# Shaping a nanobody against a DUF1349 protein

A lone glutamate lies among the aromatic, aliphatic and polar side chains of a site built mostly from strands. The site belongs to our target, a DUF1349 domain-containing protein from Planctomycetia.

Target sequence: MSKPQRGGEPLELVGGPLGDLAFQWAGDRYHHQWRFAEQRASVSLLSVESDSETLWPLSPPLQQIHRQSFGDGREVIFGVGMAGRGHWSATFTLVPELKCWIVELACRAAVEPQDLVSTYRLQGQWTAAEEGAFRCDRGPSPLCVEAIGPGSTAELQADLLTIRPQQTAATATTQWAFRLRA

Starting nanobody (VHH) sequence: EVQLVESGGGLVQPGGSLTLSCAASGFTIRMYKTAWYRQAPGKKRELVAGIYLIVITRYMDSVKGRFTISRDNAKNSVYLQMNSLRAEDTAVYYCATVDLFSPGYLNGEGDVDLWGQGTLVTVSS

In silico complex, binder last:
Amino acid sequence: MSKPQRGGEPLELVGGPLGDLAFQWAGDRYHHQWRFAEQRASVSLLSVESDSETLWPLSPPLQQIHRQSFGDGREVIFGVGMAGRGHWSATFTLVPELKCWIVELACRAAVEPQDLVSTYRLQGQWTAAEEGAFRCDRGPSPLCVEAIGPGSTAELQADLLTIRPQQTAATATTQWAFRLRA
Amino acid sequence: EVQLVESGGGLVQPGGSLTLSCAASGFTIRMYKTAWYRQAPGKKRELVAGIYLIVITRYMDSVKGRFTISRDNAKNSVYLQMNSLRAEDTAVYYCATVDLFSPGYLNGEGDVDLWGQGTLVTVSS
Repeated sequence: MSKPQRGGEPLELVGGPLGDLAFQWAGDRYHHQWRFAEQRASVSLLSVESDSETLWPLSPPLQQIHRQSFGDGREVIFGVGMAGRGHWSATFTLVPELKCWIVELACRAAVEPQDLVSTYRLQGQWTAAEEGAFRCDRGPSPLCVEAIGPGSTAELQADLLTIRPQQTAATATTQWAFRLRA
Repeated sequence: EVQLVESGGGLVQPGGSLTLSCAASGFTIRMYKTAWYRQAPGKKRELVAGIYLIVITRYMDSVKGRFTISRDNAKNSVYLQMNSLRAEDTAVYYCATVDLFSPGYLNGEGDVDLWGQGTLVTVSS
């Protein structure tokens, strides 16, 4: 089976119609990007990362990633990292039967987090959709992103997408999640 | 007190069915990845089925199509429906919360935050 990805080495999952997810090392952590095939204009989501001095970063600081393939076409990347007083994990799951990626995030900290968020810079024509989701029309099969699970929210300001948990607490693991559906 | 309590084990004939239950107390089960493990005599504990935070499930290959994991948030419980049972399914079954900050759950290893006490399932004529 796959070995854990060493820090600094890139990793890419080819998702076909669901786009490609790539992780690249950038100093002290990974940034990641989904890219989708198109004829003239790029459609993508690029993680917005903070520097090593930021205590509550704009995205979970992924410093070690691990890949696992399952026989049913599911692929999982699990990432972990630390910043300030927090410890983060992220799970990126490619789910072909649901035509989506599901991203589940968590943070554990001894102090109450000042902000927990996943931040993406979007490329493409993204607009609000029903039920607090955002969509990008790229032909007959639009791309949609939405916060999922109880308490997660998503906001789009210009080209900046943020997904946040509704509640944070110092004595509990805080979790949030989103889905990218093609 | 923070605990997981399994129930529903017993003796069943091959081809039969059982439903295992796992009740959580002292915490909210839906906020954790939860899994069922089993340990047959003389063997290592192995992952059977897991249910992730957002209704995503995972099964070991030998139980796919026969076992179904589910969660009832109102009852703060996780279930394992076991159908078409075989002698090889004989084991002590454990409910567990899986450590969200360790990759062990990807490999079926025991990076577990909390174990239940176990419930015995015996599949025998």

Every structure and binding effect here is computed rather than measured. Residues are numbered sequentially along each chain, not by an antibody scheme. Each trial makes replacements in the incumbent, the best binder so far. The starting design has no reliably modelled position on the target.

## Trial 1

Q: With L100I+P103I in CDR3, where the old contacts are unknown, is binding to the target tightened or loosened?

A: Seemingly neither, as predicted. The binder still cannot be placed with confidence, and the start remains the incumbent.

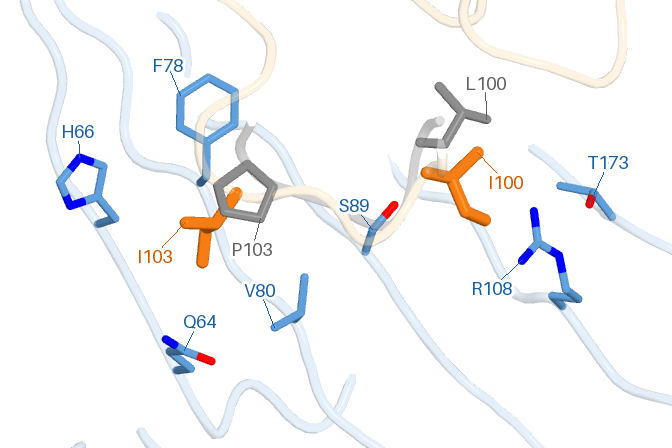
L100I+P103I, with old side chains gray, new ones orange and target residues, including Gln64, Val80 and Ser89, blue. Here and below, any dashes link polar atoms that lie close in one sampled model; the text goes by what most predictions agree on, which may be fewer bonds.

## Trial 2

Q: What's the binding verdict on I54G, which removes a CDR2 side chain of unknown contacts?

A: Indifferent: no real predicted change. Glycine frees the backbone, but no settled pose emerges.

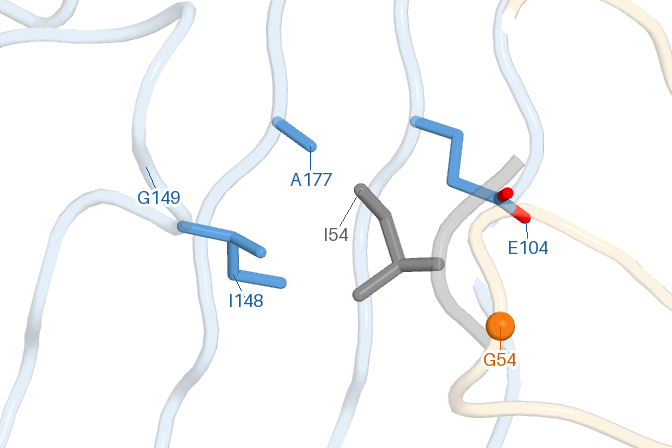
I54G, shown with target Glu104, Ile148 and Ala177.

## Trial 3

Q: Does L100E, which puts a charge into the still unplaced CDR3, leave binding unchanged?

A: Yes, it is predicted to stay about the same. There is no trustworthy interface to interpret.

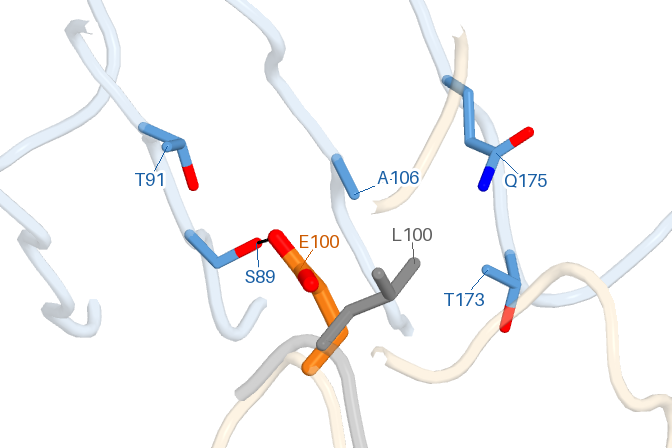
L100E, shown with target Ser89, Thr91 and Thr173.

## Trial 4

Q: Any binding benefit from L53F+L100I, which reshapes leucines in CDR2 and CDR3 that have no known partners yet?

A: No predicted benefit, no harm. The pose stays uncertain, and we keep the starting design.

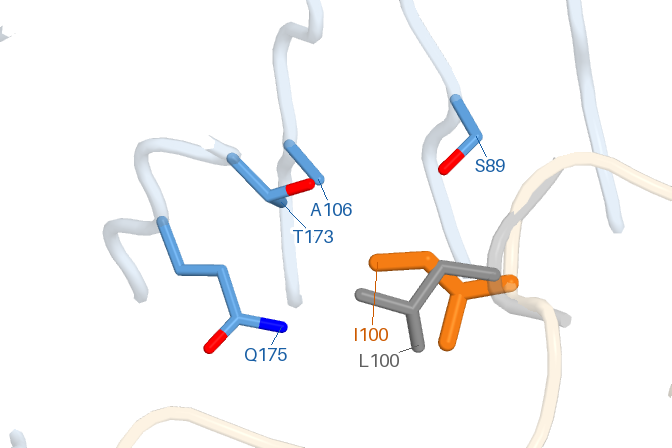
L100I, shown with target Ser89, Ala106 and Thr173.

## Trial 5

Q: Binder Arg58, in CDR2, has no assignable contacts either. With R58F, is binding tightened or loosened?

A: Tightened, by the look of the prediction. A credible pose appears, with Phe58 against target Phe70 and Val76. This nonpolar patch probably suits an aromatic ring better than a charged side chain. R58F is carried forward.

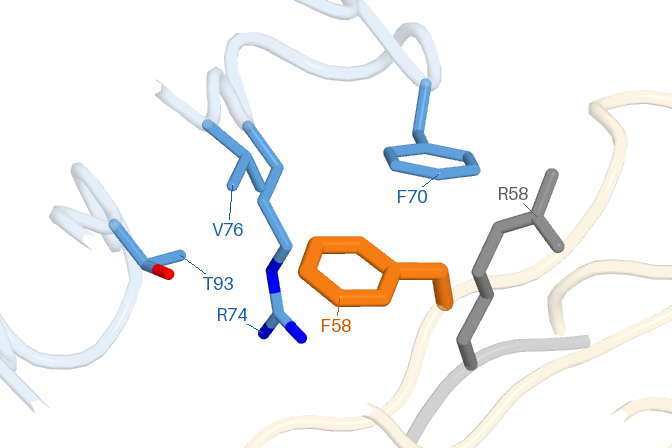
R58F, shown with target Phe70, Arg74, Val76 and Thr93.

## Trial 6

Q: In CDR3, Phe101 nestles against target His87, Trp88, Ser89, Ala106, Cys107, Arg108 and Thr173, while binder Asn107 grazes target Gln68. What's the verdict on F101L+N107D?

A: Unfavorable: far weaker predicted binding. The binder loses its defined pose. The altered shape at 101, the new negative charge at 107, or both could be responsible. Neither replacement is kept.

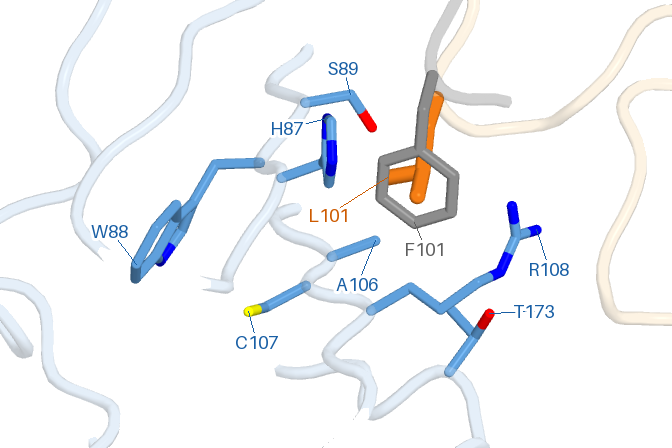
F101L, shown with target His87, Trp88 and Arg108.

## Trial 7

Q: Met31 in CDR1 rests on target Thr173, and Ile56 in CDR2 on target Thr93, Ile102 and Glu104. Leu106 in CDR3 has no lasting partner. Does M31D+I56L+L106F leave binding unchanged?

A: No, predicted binding goes up. Asp31 hydrogen-bonds to target Thr173. Leu56 meets target Thr93, Val95 and Ile102 and makes a backbone hydrogen bond to Glu104, while Phe106 just brushes target Gln68 and Phe70. Elsewhere, binder Ile54 reaches target Trp176 and binder Tyr105 reaches target Phe78, though Phe58 leaves target Val76.

The new hydrogen bonds plausibly help, but no single replacement can take the credit. All three join the incumbent.

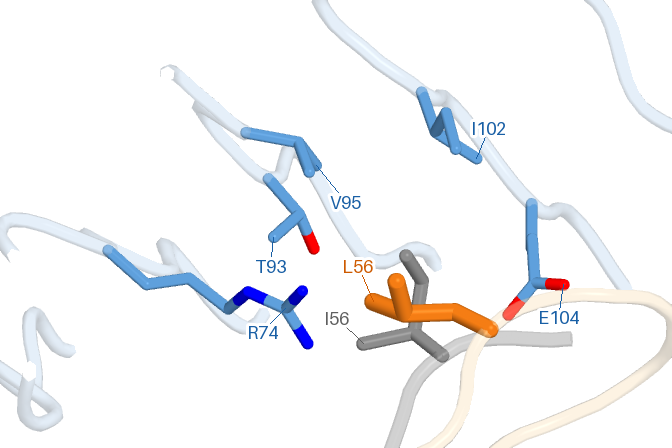
I56L, shown with target Thr93, Val95, Ile102 and Glu104.

## Trial 8

Q: Tyr52 in CDR2 leans on target Phe70. Any binding benefit from Y52N?

A: None. It's a predicted liability. Asn52 hydrogen-bonds to target Glu104, but the pose shifts, and binder Leu53 and Ile54 lose their backbone bonds to that same glutamate. Phe58 gains contact with target Val76 and Thr93, apparently too little compensation. A ring at 52 may help hold the loop in register, and Tyr52 stays.

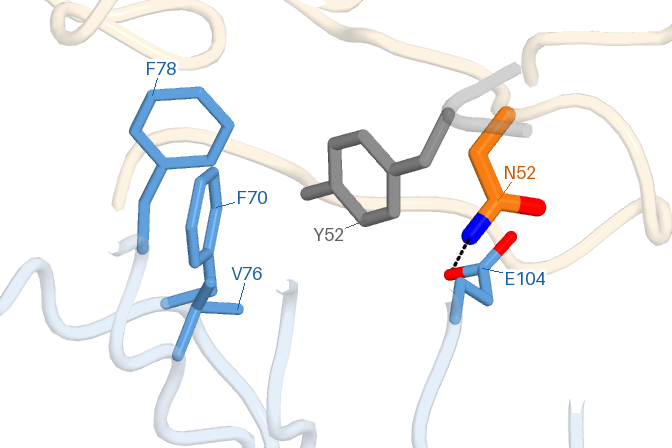
Y52N, shown with target Phe70, Phe78 and Glu104.

## Trial 9

Q: Binder Asp31 hydrogen-bonds to target Thr173, and binder Asn107 lies against target Gln68. With D31T+N107Q, is binding tightened or loosened?

A: Loosened, going by the model. Gln107 still meets target Gln68, as binder Tyr105 now does, but Thr31 touches Thr173 without the hydrogen bond. Leu53 also loses its backbone bond to target Glu104. The missing bond at 31 may matter, though the two replacements are not separated. Both are dropped.

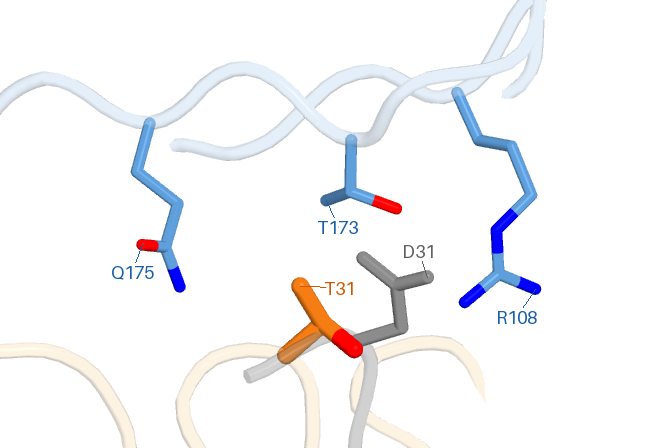
D31T, shown with target Arg108, Thr173 and Gln175.

## Trial 10

Q: Leu100 in CDR3 makes a backbone hydrogen bond to target Ser89. What's the binding verdict on L100Y?

A: Unfavorable: weaker computed binding. Tyr100 keeps that bond and adds packing against target Ala106 and Thr173. However, binder Asn107 leaves target Gln68, and Leu53 loses its bond to target Glu104. Accommodating the bulky ring perhaps strains the wider fit, so leucine stays.

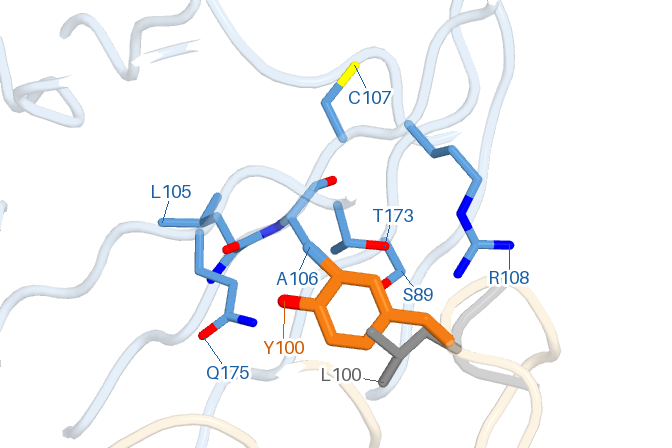
L100Y, shown with target Ser89, Ala106 and Thr173.

## Trial 11

Q: Binder Phe101 spans target His87 to Ser89 and Ala106 to Arg108. Does F101V leave binding unchanged?

A: Yes, essentially unchanged in the prediction. Val101 reaches only target His87 and Arg108, and binder Leu53 and Leu56 lose backbone bonds to target Glu104. The contacts don't explain why this costs so little. The incumbent keeps Phe101.

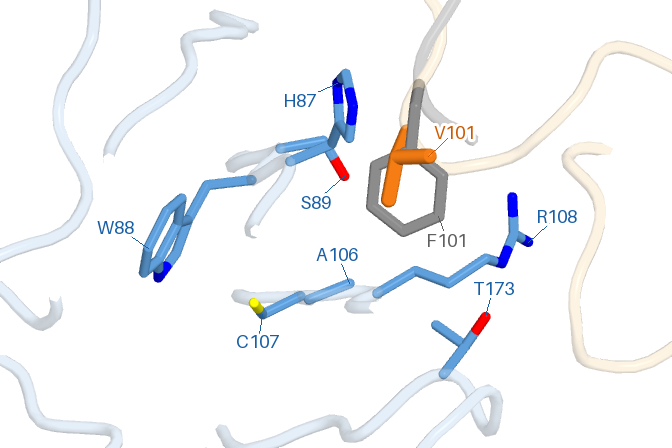
F101V, shown with target His87, Trp88 and Arg108.

## Trial 12

Q: Binder Ile54 has a backbone bond to target Glu104 and rests on Gln175 and Trp176, while binder Asn107 touches target Gln68. Any benefit from I54L+N107R?

A: No benefit and no harm are predicted. Leu54 reproduces the isoleucine's contacts, as befits a similar hydrophobic side chain. Arg107 finds no steady partner, and Leu53's bond to target Glu104 goes, suggesting that neither lost contact is essential. The incumbent stands.

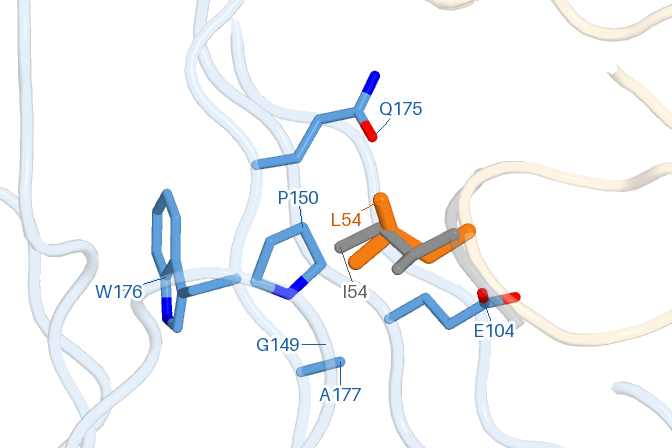
I54L, shown with target Glu104, Gln175 and Trp176.

## Trial 13

Q: Return to binder Leu100 and its backbone bond to target Ser89. With L100V, is binding tightened or loosened?

A: Seemingly neither, in the model. The bond survives, Asp31 gains packing against target Thr173, and Phe101 loses target Ala106. A backbone contact can presumably tolerate a smaller aliphatic side chain. Leu100 is retained.

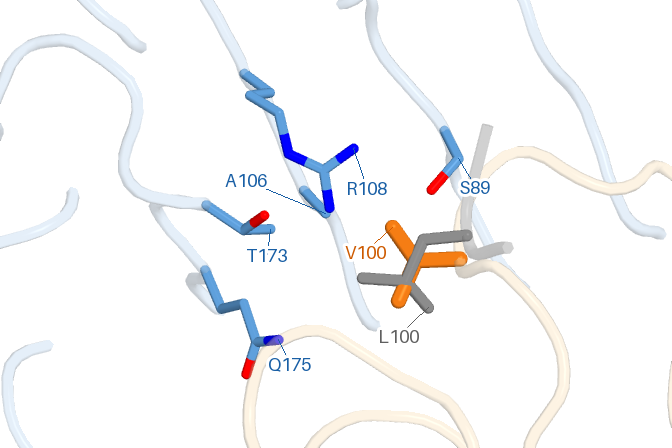
L100V, shown with target Ser89, Ala106 and Thr173.

## Trial 14

Q: Binder Tyr52 touches target Phe70, and Tyr105 in CDR3 touches target Phe78. What's the verdict on Y52F+Y105N?

A: Favorable: stronger predicted binding. Phe52 engages target Phe70, Val76 and Phe78, while Asn105 maintains contact with Phe78. Binder Pro103 gains target Gln64, and Ile54 loses target Trp176. Shedding the hydroxyl may let the ring at 52 settle further into the nonpolar patch, although Asn105 could also contribute. Both are carried forward.

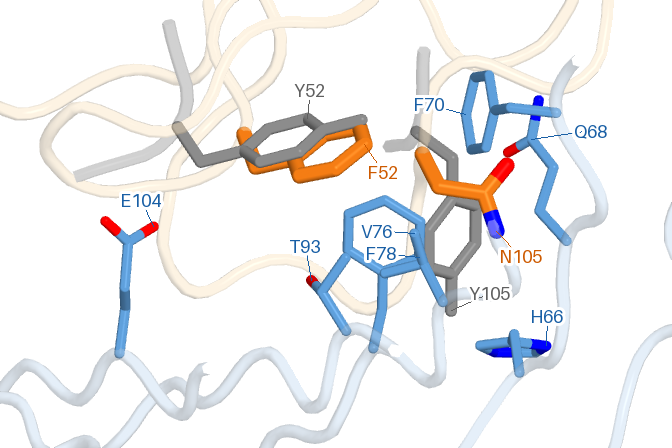
Y52F+Y105N, shown with target Phe70, Val76 and Phe78.

## Trial 15

Q: Binder Leu56 sits against target Thr93, Ile102 and Glu104, with a backbone bond to the glutamate. Does L56I leave binding unchanged?

A: Yes, computed binding is about the same. Ile56 keeps the packing without the bond, and binder Val55 gains target Ile102. Binder Arg30 and Asp31 lose hydrogen bonds to target Thr173, and Ile54 loses packing against Glu104, so the contacts don't readily explain the tie. Either isomer seems to serve, and Leu56 stays.

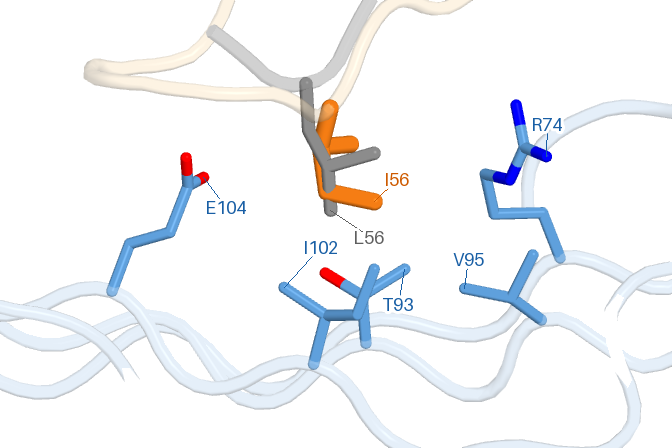
L56I, shown with target Thr93, Ile102 and Glu104.

## Trial 16

Q: Binder Asn105 rests against target Phe78. Any binding benefit from N105H?

A: Yes, a predicted benefit. His105 lies against target His66 instead. Its flat, polar ring may fit that neighbor better than the amide fits Phe78. This replacement is made alone, so it earns the credit and joins the incumbent.

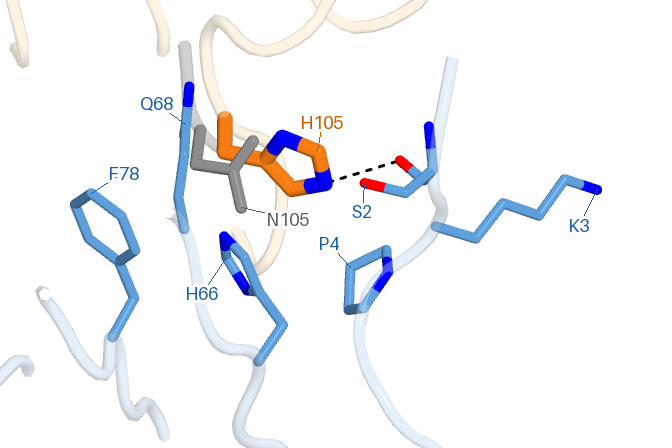
N105H, shown with target His66, Gln68 and Phe78.

## What this target wants

The best design in the series carries M31D+Y52F+I56L+R58F+Y105H+L106F relative to the start. It has a confidently modelled interface and far better predicted binding.

Final sequence: EVQLVESGGGLVQPGGSLTLSCAASGFTIRDYKTAWYRQAPGKKRELVAGIFLIVLTFYMDSVKGRFTISRDNAKNSVYLQMNSLRAEDTAVYYCATVDLFSPGHFNGEGDVDLWGQGTLVTVSS

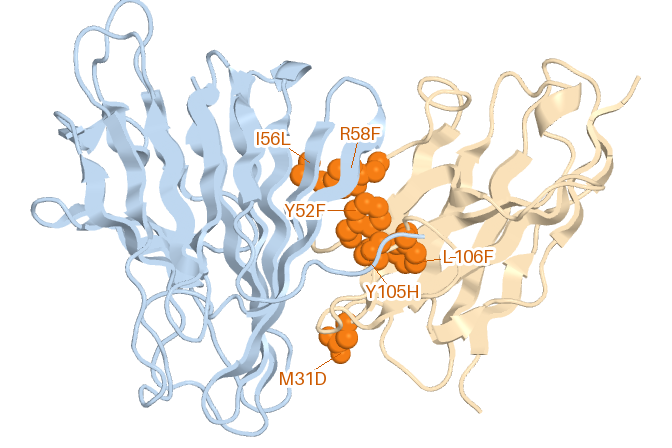
The whole final complex, with the target pale blue, the binder pale orange and side chains that differ from the start as orange spheres.

The predictions favor a hydrophobic CDR2, with phenylalanines at 52 and 58 covering the patch formed by target Phe70, Val76 and Phe78. Between them, aliphatic residues at 53 to 56 pack against the strands, while 54 to 56 make backbone hydrogen bonds to the site's lone glutamate, Glu104. Leucine or isoleucine appears acceptable at 54 and 56.

In CDR3, they favor a modest aliphatic residue at 100, bonded through the backbone to target Ser89, and histidine at 105 beside target His66. Binder Phe101 makes broad contact, yet valine fares about as well.

Polar contacts complete the modelled interface. Binder Arg30 and Asp31 hydrogen-bond to target Thr173, and salt bridges join binder Asp99 to target Arg108 and binder Lys64 to target Asp72, though none of these is tested in isolation.

The predictions disfavor arginine at 58, asparagine at 52 and tyrosine at 100, along with the pairs D31T+N107Q and, especially, F101L+N107D.